Editing an antibody Fv against an archaeal YokE-like PH domain protein

The starting design was an antibody Fv that had no reliably predicted position on its target, a YokE-like PH domain-containing protein from Archaea. All structures and binding outcomes here were computed, and none was tested by experiment.

Target: MSYEILVEIKRHVLENYSDALLREPIIIRRRLRIYLIDGTFIDVRYANLYEYSLHWQGKNKLIRVDTAPHYPQLSSYPRHLHLFTENNVIEDEVTSIGANPVDNVRSFLEFVFRKGKDP

Starting design: VH: EVQLVESGGGLIQPGGSLRLSCSASEFAINDRAMTWVRQAPGKGLEWVSIITVVGRTFYADSVKGRFSISRDDSRNTLYLQMNSLRAEDTAVYYCARKQRKVVNDPDGEGRMIWGQGTMVTVSS VL: QSALTQPPSASGSPGQSVTISCTGTRSDIELINHISWYQQHPGKAPKLIISEANKRPSGVPARFSGSKSGNRASLTVSGLQTEDEADYYCSSFNSFEFRLVFGTGTKVTVL

Predicted structure:
Amino acid sequence: MSYEILVEIKRHVLENYSDALLREPIIIRRRLRIYLIDGTFIDVRYANLYEYSLHWQGKNKLIRVDTAPHYPQLSSYPRHLHLFTENNVIEDEVTSIGANPVDNVRSFLEFVFRKGKDP
Amino acid sequence: EVQLVESGGGLIQPGGSLRLSCSASEFAINDRAMTWVRQAPGKGLEWVSIITVVGRTFYADSVKGRFSISRDDSRNTLYLQMNSLRAEDTAVYYCARKQRKVVNDPDGEGRMIWGQGTMVTVSS
Amino acid sequence: QSALTQPPSASGSPGQSVTISCTGTRSDIELINHISWYQQHPGKAPKLIISEANKRPSGVPARFSGSKSGNRASLTVSGLQTEDEADYYCSSFNSFEFRLVFGTGTKVTVL
């Protein structure tokens, strides 16, 4: 299940975002790493449709959406988004639990391209 | 200060079309979910449509198929295209920036911002 | 049903308390972590006064309080003042379906 999810995501990324990639995405165990042309990367983890983590690692900042149930005060609970720093936690308005993982990753990539372009 | 300014309202006959605009200042319109809310004269607030930070769109059943929400990020402007207008669409239309909760913020949330509204009258 | 149900009116004398109910479906209230209340004076845009069912944003007077139990949310205005005369709306947002719903509205009159 989770491996098949990562394979589908890898295929979509290769088919639709090849111009944004530094090299072919790699699946190691339960993680898909997507290498972006600017030298940054995105790590994708899916246990199932309801438990996932999408992490972009920039030079001095990060963007992450995950479903860990740490922030019950958020209307998106258990989803939450770390914007630029680990401590800046906001509602996740990018992904949906139970949605097609390819759609969630596409939305996350587009969000990262918009927010992560500044040094 | 953060502002939203609606325009494009007016008088239109049933079956007509109208496009509303909402110009945002002091924040990027694609940085927050944006919504349209309407209020018929003497009536309550009714949600119309929302566009998410990633451009997904959702509509109230009463307008689905007739209205279309969109934005132009380069002009920092939200739009509502209204087609096949009916008398029951007569209302003040507000654009609004949806509230966003922020953890570890003394206020605990980003403030929802409303425009002043633009009047649409559909007269038969 | 696309609207949350509120009483059409409520009234009280200065200094008294009024409570406004907001009732909806299980999916619009009971299962939702975030219920908001808005105050609207005539000719003005709505203003947020309660978020997350019971949280008061900075700058909102302490006489406003909210609660939620089951499929009912409530707004209470204690120590009613003449400036509290306005229309009040509850709202819910379902962040899984991205659906926003408003209540039918309650006109509060200060006698």
């Amino acid at each position: 299940m989770s491996y098949e999810i990562l394979v589908e995501i890898k295929r979509h990324v290769l088919e639709n975002y090849s111009d944004a990639l530094l090299r072919e995405p790699i699946i190691i165990r339960r993680r898909l790493r997507i290498y972006l042309i600017d030298g940054t990367f995105i790590d994708v983890r899916y246990a199932n449709l309801y438990e996932y983590s999408l992490h972009w690692q920039g030079k001095n900042k990060l963007i992450r959406v995950d479903t860990a149930p740490h922030y019950p005060q958020l209307s998106s609970y258990p989803r939450h988004l770390h914007l630029f720093t680990e401590n800046n936690v906001i509602e996740d308005e990018v992904t949906s639990i139970g949605a097609n993982p390819v759609d969630n990753v596409r939305s996350f990539l587009e969000f990262v391209f918009r927010k992560g372009k500044d040094p | 200060e953060v502002q939203l300014v609606e325009s494009g309202g007016g008088l239109i006959q049933p079956g007509g079309s109208l496009r509303l605009s909402c110009s945002a200042s002091e924040f990027a319109i694609n940085d927050r979910a944006m919504t349209w809310v309407r209020q018929a004269p003497g009536k309550g607030l009714e949600w119309v449509s929302i566009i998410t930070v990633v451009g997904r769109t959702f509509y109230a059943d009463s307008v689905k198929g007739r209205f279309s929400i969109s934005r132009d990020d380069s002009r920092n402007t939200l739009y509502l295209q209204m087609n096949s207008l009916r008398a029951e669409d007569t209302a003040v239309y507000y654009c609004a920036r949806k509230q966003r909760k922020v953890v570890n913020d003394p206020d605990g949330e980003g403030r929802m911002i409303w425009g002043q509204g633009t009047m649409v009258t559909v007269s038969s | 049903q696309s609207a949350l149900t509120q009483p059409p009116s409520a009234s009280g004398s200065p200094g008294q308390s009024v409570t406004i109910s907001c009732t909806g479906t299980r999916s619009d209230i009971e299962l939702i972590n975030h219920i908001s209340w808005y105050q609207q004076h005539p000719g003005k845009a709505p203003k947020l006064i309660i978020s997350e069912a019971n949280k008061r944003p900075s700058g909102v007077p302490a006489r406003f309080s909210g609660s939620k139990s089951g499929n009912r949310a409530s707004l209470t205005v204690s120590g009613l003042q003449t400036e509290d005369e306005a229309d009040y709306y509850c709202s819910s947002f379902n962040s899984f379906e991205f659906r926003l719903v408003f209540g039918t509205g309650t006109k509060v009159t200060v006698l």

Numbering runs sequentially along each chain and follows no antibody scheme. Binder residues are marked VH or VL, and unmarked numbered residues belong to the target.

The first design carried VH p.Gln99His + p.Val103Trp, in CDR-H3, where neither original residue had contacts that could be trusted. In silico, the pair was expected to lower affinity. The binder still found no settled position, so contacts could not explain the decline.

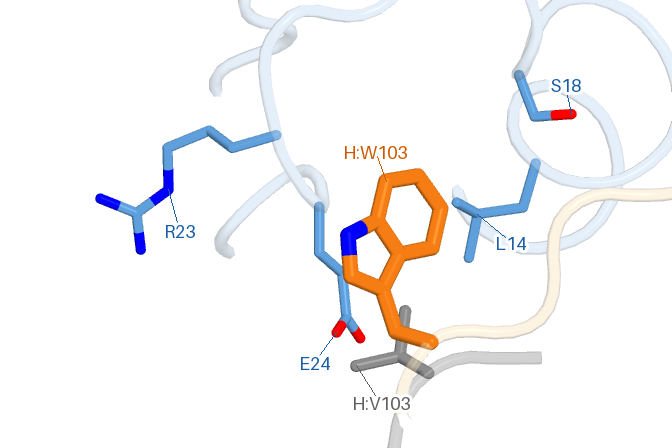
VH p.Val103Trp near target Leu14, Ser18, Arg23 and Glu24 (blue), with the old binder laid onto the new pose, the old side chain gray and the new one orange. These views use one predicted model apiece and draw its polar contacts as dashes; the discussion ignores those that don't recur across predictions.

Again from the start, VL p.Phe96Asn + p.Phe98Tyr replaced two CDR-L3 phenylalanines with no assignable partners. Predicted binding improved, and this became the best design so far. The binder now took a defined position. VL Asn96 lay against Ser96 and Ile97, hydrogen bonding through its backbone to Ser96 and through its side chain to the Ile97 backbone, while VL Tyr98 bonded to the Glu93 backbone. Both edits added polar groups that probably suited this loop's exposed backbone, though neither could be credited alone.

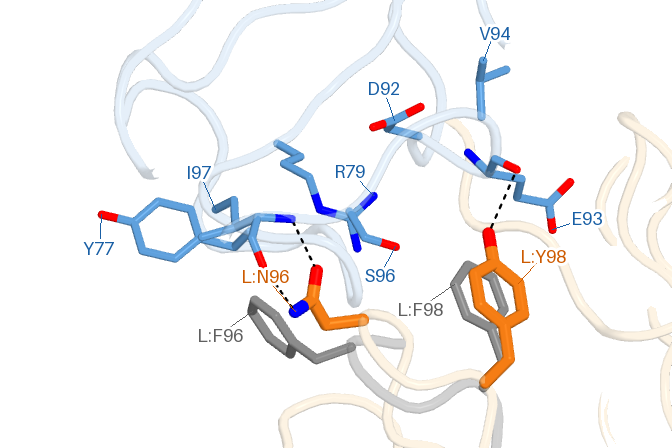
VL p.Phe96Asn + p.Phe98Tyr among target residues including Arg79, Glu93, Ser96 and Ile97.

With that pair carried forward, VH p.Asn30Glu changed a CDR-H1 residue that rested against Arg114 and bonded to it through its own backbone. Computationally, this binder bound comparably to the best design so far, and the edit was not kept. Glutamate made the same contacts without forming a salt bridge, so its charge apparently added little.

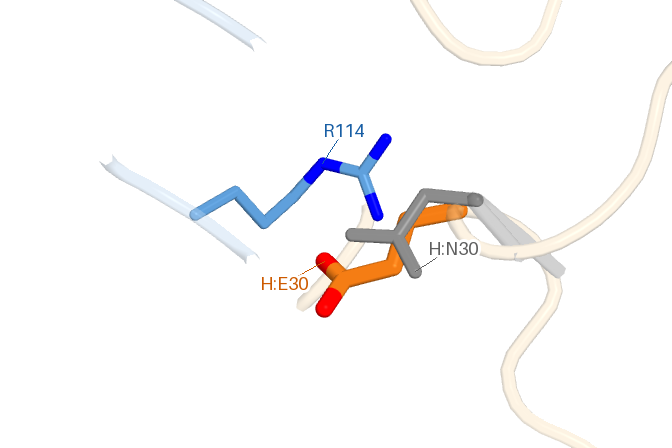
VH p.Asn30Glu beside target Arg114.

In CDR-H2, VH p.Thr52Gln lengthened a residue that only grazed Glu93. The edit was predicted to leave affinity about the same and was set aside. Glutamine engaged Glu93 no more closely, which suggested a marginal position. Elsewhere, VL His34 lost a hydrogen bond to Ser75 at no evident cost.

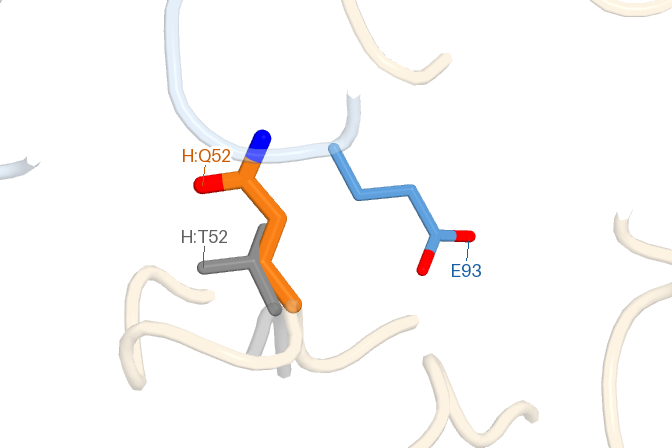
VH p.Thr52Gln beside target Glu93.

VL p.Asn96Ser shortened the CDR-L3 residue that lay against Ser96 and Ile97 and hydrogen bonded to both. Modelled binding worsened greatly, and the binder could no longer be placed with confidence. Serine is also polar, but it probably lacked the reach and geometry with which the amide met the Ile97 backbone.

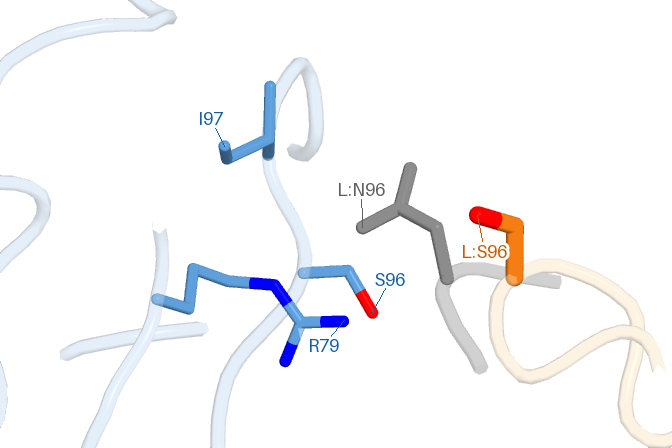
VL p.Asn96Ser with target Arg79, Ser96 and Ile97.

VH p.Arg56Gln replaced a CDR-H2 arginine that hydrogen bonded to Ser96. Computationally, this binder compared favorably with the best design so far and took its place. Glutamine only brushed Val94 and Ser107, but VL Tyr98 gained a hydrogen bond to the Thr95 backbone. Removing a long, charged side chain may have let CDR-L3 settle better, outweighing the bond given up.

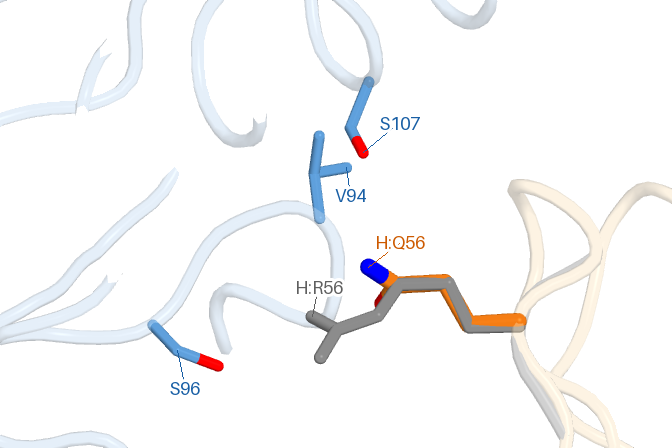
VH p.Arg56Gln with target Val94, Ser96 and Ser107.

On that background, VL p.Phe93Tyr added a hydroxyl to a CDR-L3 ring that made glancing contact with Glu91. In silico, the edit raised affinity, and it joined the best design so far. Tyrosine touched Glu91 just as lightly, so the contacts did not explain the gain.

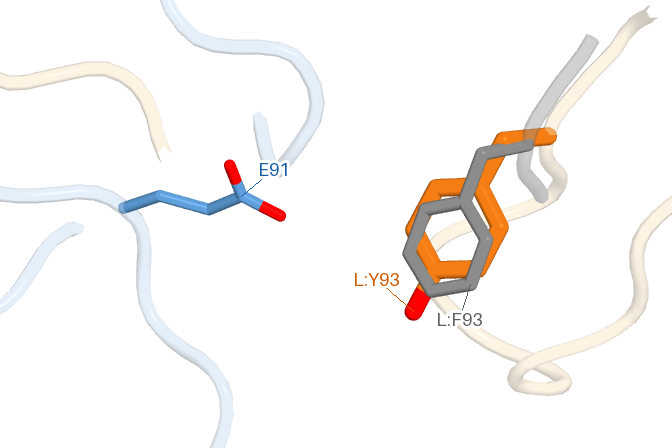
VL p.Phe93Tyr beside target Glu91.

VH p.Val103Thr altered a CDR-H3 valine nestled among Tyr71, Gln73, Leu74 and Val89, its backbone paired with that of Val89. Predicted binding worsened sharply. Threonine kept the pairing and added a hydrogen bond to the Val89 backbone, but it no longer packed against Gln73 or Leu74, and VL Ser95 lost a bond to Arg79. Since valine and threonine are close in shape, this patch probably preferred a methyl group to a hydroxyl, which is costly to take out of water.

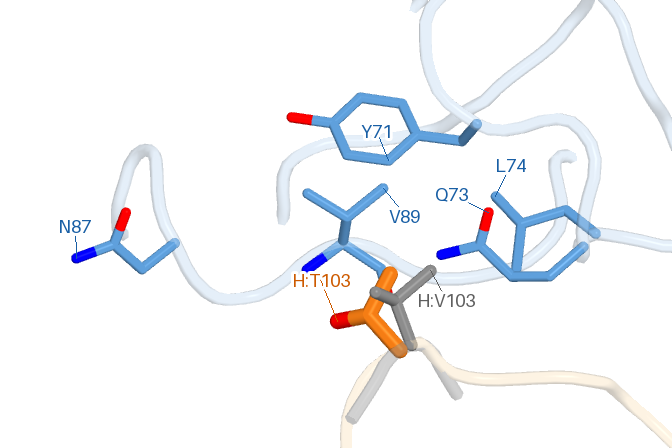
VH p.Val103Thr with target Tyr71, Gln73, Leu74, Asn87 and Val89.

In CDR-H1, VH p.Ala33Tyr replaced an alanine that just reached Glu93. Computationally, this binder bound far less favorably than the best design so far. It lost its defined position, perhaps because there was no room for an aromatic ring so close to the target loop.

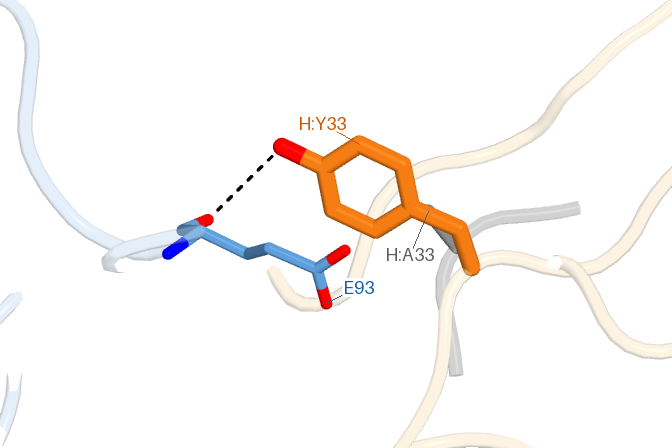
VH p.Ala33Tyr beside target Glu93.

The next design combined VH p.Asn30Trp + p.Val53Gln. Both original residues bonded to Arg114 through their backbones, and the valine, in CDR-H2, also leaned on Glu93 and Phe111. The pair was expected to lower affinity. Tryptophan lay along Arg114 and Lys115, whereas glutamine only skimmed Glu93, Phe111, Arg114 and Lys115. Looser packing at Phe111 may have outweighed new contacts made by VH Lys98 and VL Tyr98, but the effects of the two edits could not be separated.

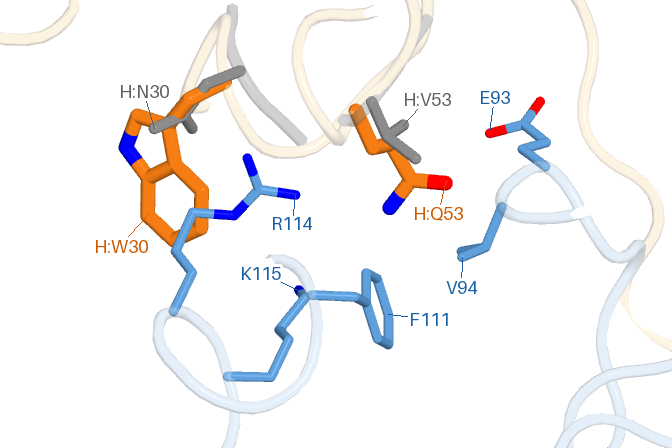
VH p.Asn30Trp + p.Val53Gln with target Glu93, Val94, Phe111, Arg114 and Lys115.

VL p.Tyr98Ile exchanged the CDR-L3 tyrosine that rested on Glu93 and hydrogen bonded to the Thr95 backbone. Modelled binding became much worse. Isoleucine made no lasting contact, VL Ser95 lost its backbone bond to Arg79, and VL Asn96 lost its hold on Ser96. The tyrosine's length and hydroxyl probably helped seat the whole loop.

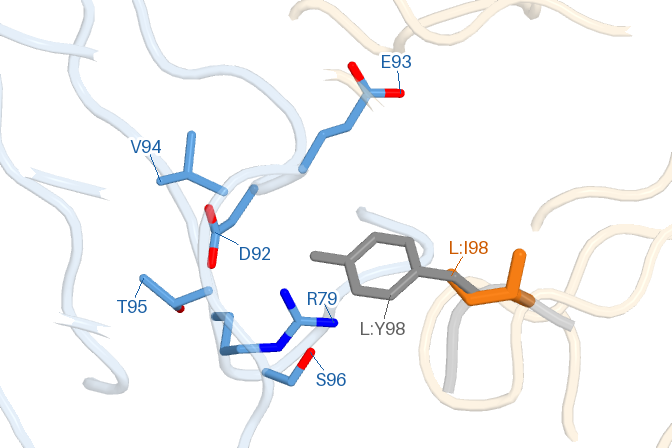
VL p.Tyr98Ile with target Arg79 and the stretch from Asp92 to Ser96.

In the same loop, VL p.Ser95Arg changed a serine that sat against Ser76 and hydrogen bonded to Arg79 and the Ser75 backbone. Computationally, this binder compared very unfavorably with the best design so far. No dependable pose remained. Arginine likely crowded a site fitted to serine while bringing positive charge close to Arg79.

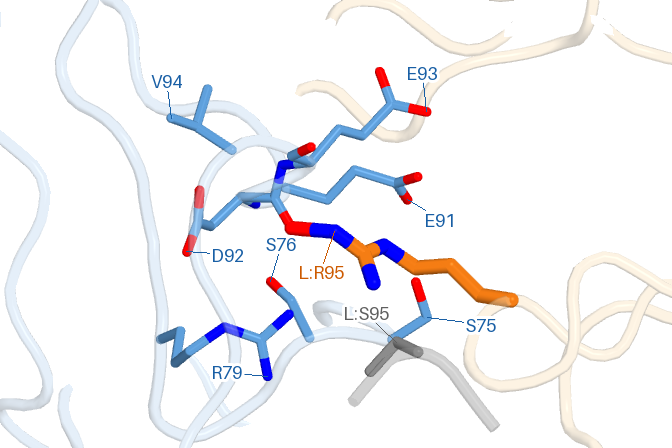
VL p.Ser95Arg among target residues including Ser75, Ser76 and Arg79.

VH p.Arg100Tyr replaced a CDR-H3 arginine that lay across Ile90 and Glu93. In silico, the edit lowered affinity greatly. Tyrosine made only faint contact with Glu91 and Glu93. Although VH Ala33 and VL Tyr98 gained hydrogen bonds, VH Lys101 lost its backbone pairing with Glu91 and VH Asn30 its bond to Arg114. A flexible, positive side chain probably fitted this acidic stretch better than a rigid ring.

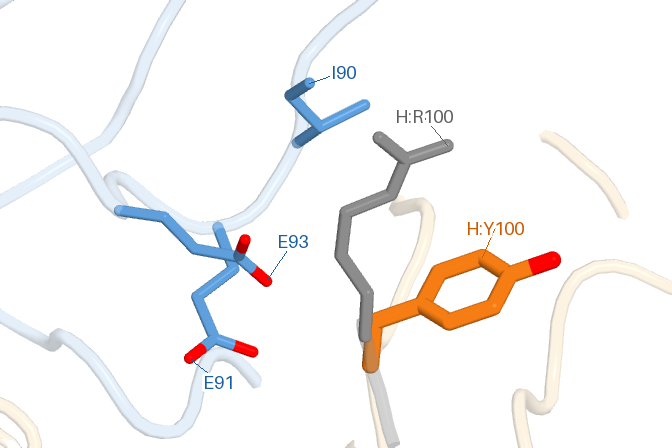
VH p.Arg100Tyr with target Ile90, Glu91 and Glu93.

VH p.Val102Glu + VL p.Asn96Leu changed a CDR-H3 valine resting on Ile90 and the asparagine bonded to Ser96 and Ile97. Predicted binding fell steeply. Glutamate still rested on Ile90, but leucine merely grazed Arg79. VH Val54 also came away from Phe111 and VL Tyr98 from Glu93, and VL Ser95 lost a bond to Arg79. Losing the amide was a plausible cause, given the earlier serine result, but a new negative charge near the acidic loop could also have contributed.

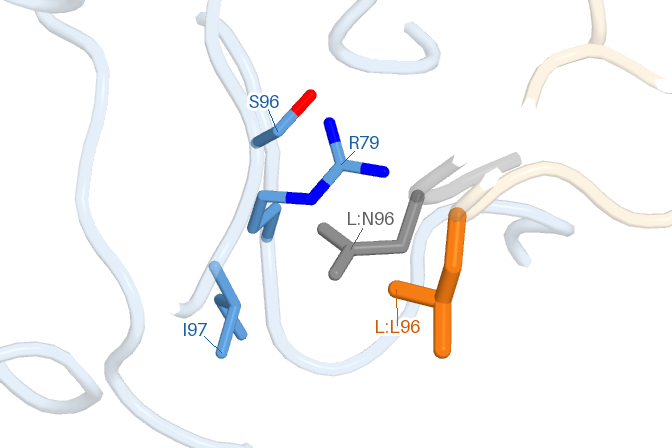
VL p.Asn96Leu with target Arg79, Ser96 and Ile97.

VH p.Asp31Gly + p.Val54Ser replaced a CDR-H1 aspartate that formed a salt bridge with Lys115 and a CDR-H2 valine set against Val94, Ser107 and Phe111. Computationally, this binder bound far less well than the best design so far. Glycine hardly reached Lys115, and serine kept only Ser107. VH Gln56 gained a bond to Ser107 and VH Asp73 a salt bridge with Arg114, but hydrogen bonds to Arg114 and Arg79 disappeared. The lost charge pair, the lost hydrophobic packing or both may have been responsible.

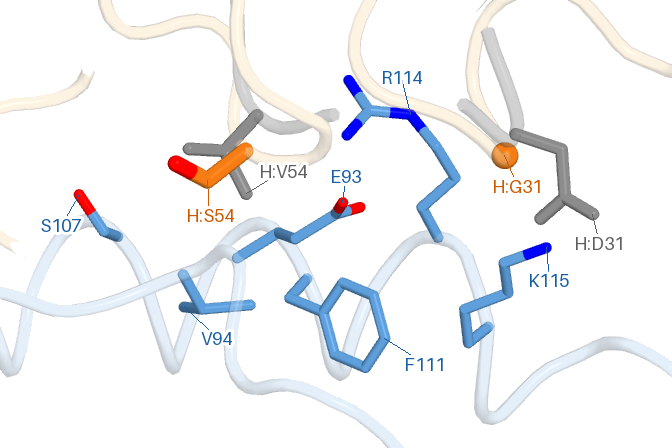
VH p.Asp31Gly + p.Val54Ser among target residues including Val94, Ser107, Phe111 and Lys115.

VH p.Val102Pro changed the CDR-H3 valine that rested on Ile90. The edit was expected to lower affinity by a wide margin. Proline only brushed Val89 and Ile90, VH Arg100 slipped off Glu93, and VH Lys101 lost both its contact with Leu74 and its backbone pairing with Glu91. New bonds from VH Ala33 and VL Tyr98 did not compensate. Proline's ring restricts the backbone and probably bent CDR-H3 out of its pairing with the target.

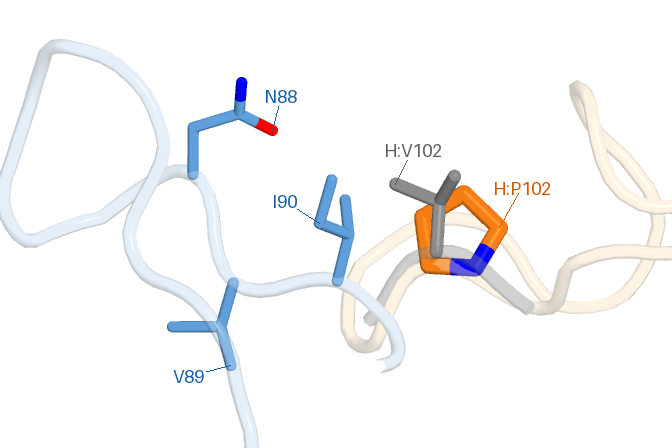
VH p.Val102Pro with target Asn88, Val89 and Ile90.

The best design overall carried VH p.Arg56Gln + VL p.Phe93Tyr + VL p.Phe96Asn + VL p.Phe98Tyr. Its predicted binding was far better than that of the start, although confidence in its modelled interface was only moderate.

Final design: VH: EVQLVESGGGLIQPGGSLRLSCSASEFAINDRAMTWVRQAPGKGLEWVSIITVVGQTFYADSVKGRFSISRDDSRNTLYLQMNSLRAEDTAVYYCARKQRKVVNDPDGEGRMIWGQGTMVTVSS VL: QSALTQPPSASGSPGQSVTISCTGTRSDIELINHISWYQQHPGKAPKLIISEANKRPSGVPARFSGSKSGNRASLTVSGLQTEDEADYYCSSYNSNEYRLVFGTGTKVTVL

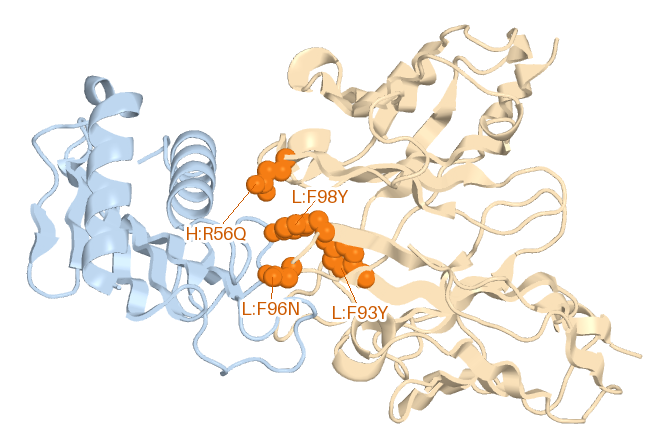
The final complex, with the target pale blue, the binder pale orange and the side chains that differ from the start shown as orange spheres.

Taken together, the predictions favored a binder that met the target's loops with CDR-L3 and CDR-H3 and its helix with CDR-H1 and CDR-H2. In CDR-L3 they favored polar side chains of particular sizes: a small serine at VL 95 beside Ser75 and Arg79, asparagine at VL 96 for the Ile97 backbone, and tyrosine at VL 98 reaching past Glu93 to Thr95. Tyrosine at VL 93 and glutamine at VH 56 were preferred despite little direct contact.

In CDR-H3, the favored design set positive VH Lys98 and VH Arg100 by the acidic stretch at Glu91 and Glu93, paired the backbones of VH Lys101 and VH Val103 with Glu91 and Val89, and packed VH Val102 against Ile90 and VH Val103 against Tyr71 and Leu74. At the helix, it kept nonpolar VH Val53 and VH Val54 on Phe111 and acidic VH Asp31 opposite Lys115, though these were tested only in paired edits. Glutamate at VH 30 and glutamine at VH 52 were tolerated without benefit.

The predictions argued against bulky replacements at VH 33 or VL 95, polar substitutes for the packed valines, a ring at VH 100, proline at VH 102, and loss of the amide at VL 96 or the tyrosine at VL 98. Extra hydrogen bonds did not make up for disturbed packing or broken backbone pairing.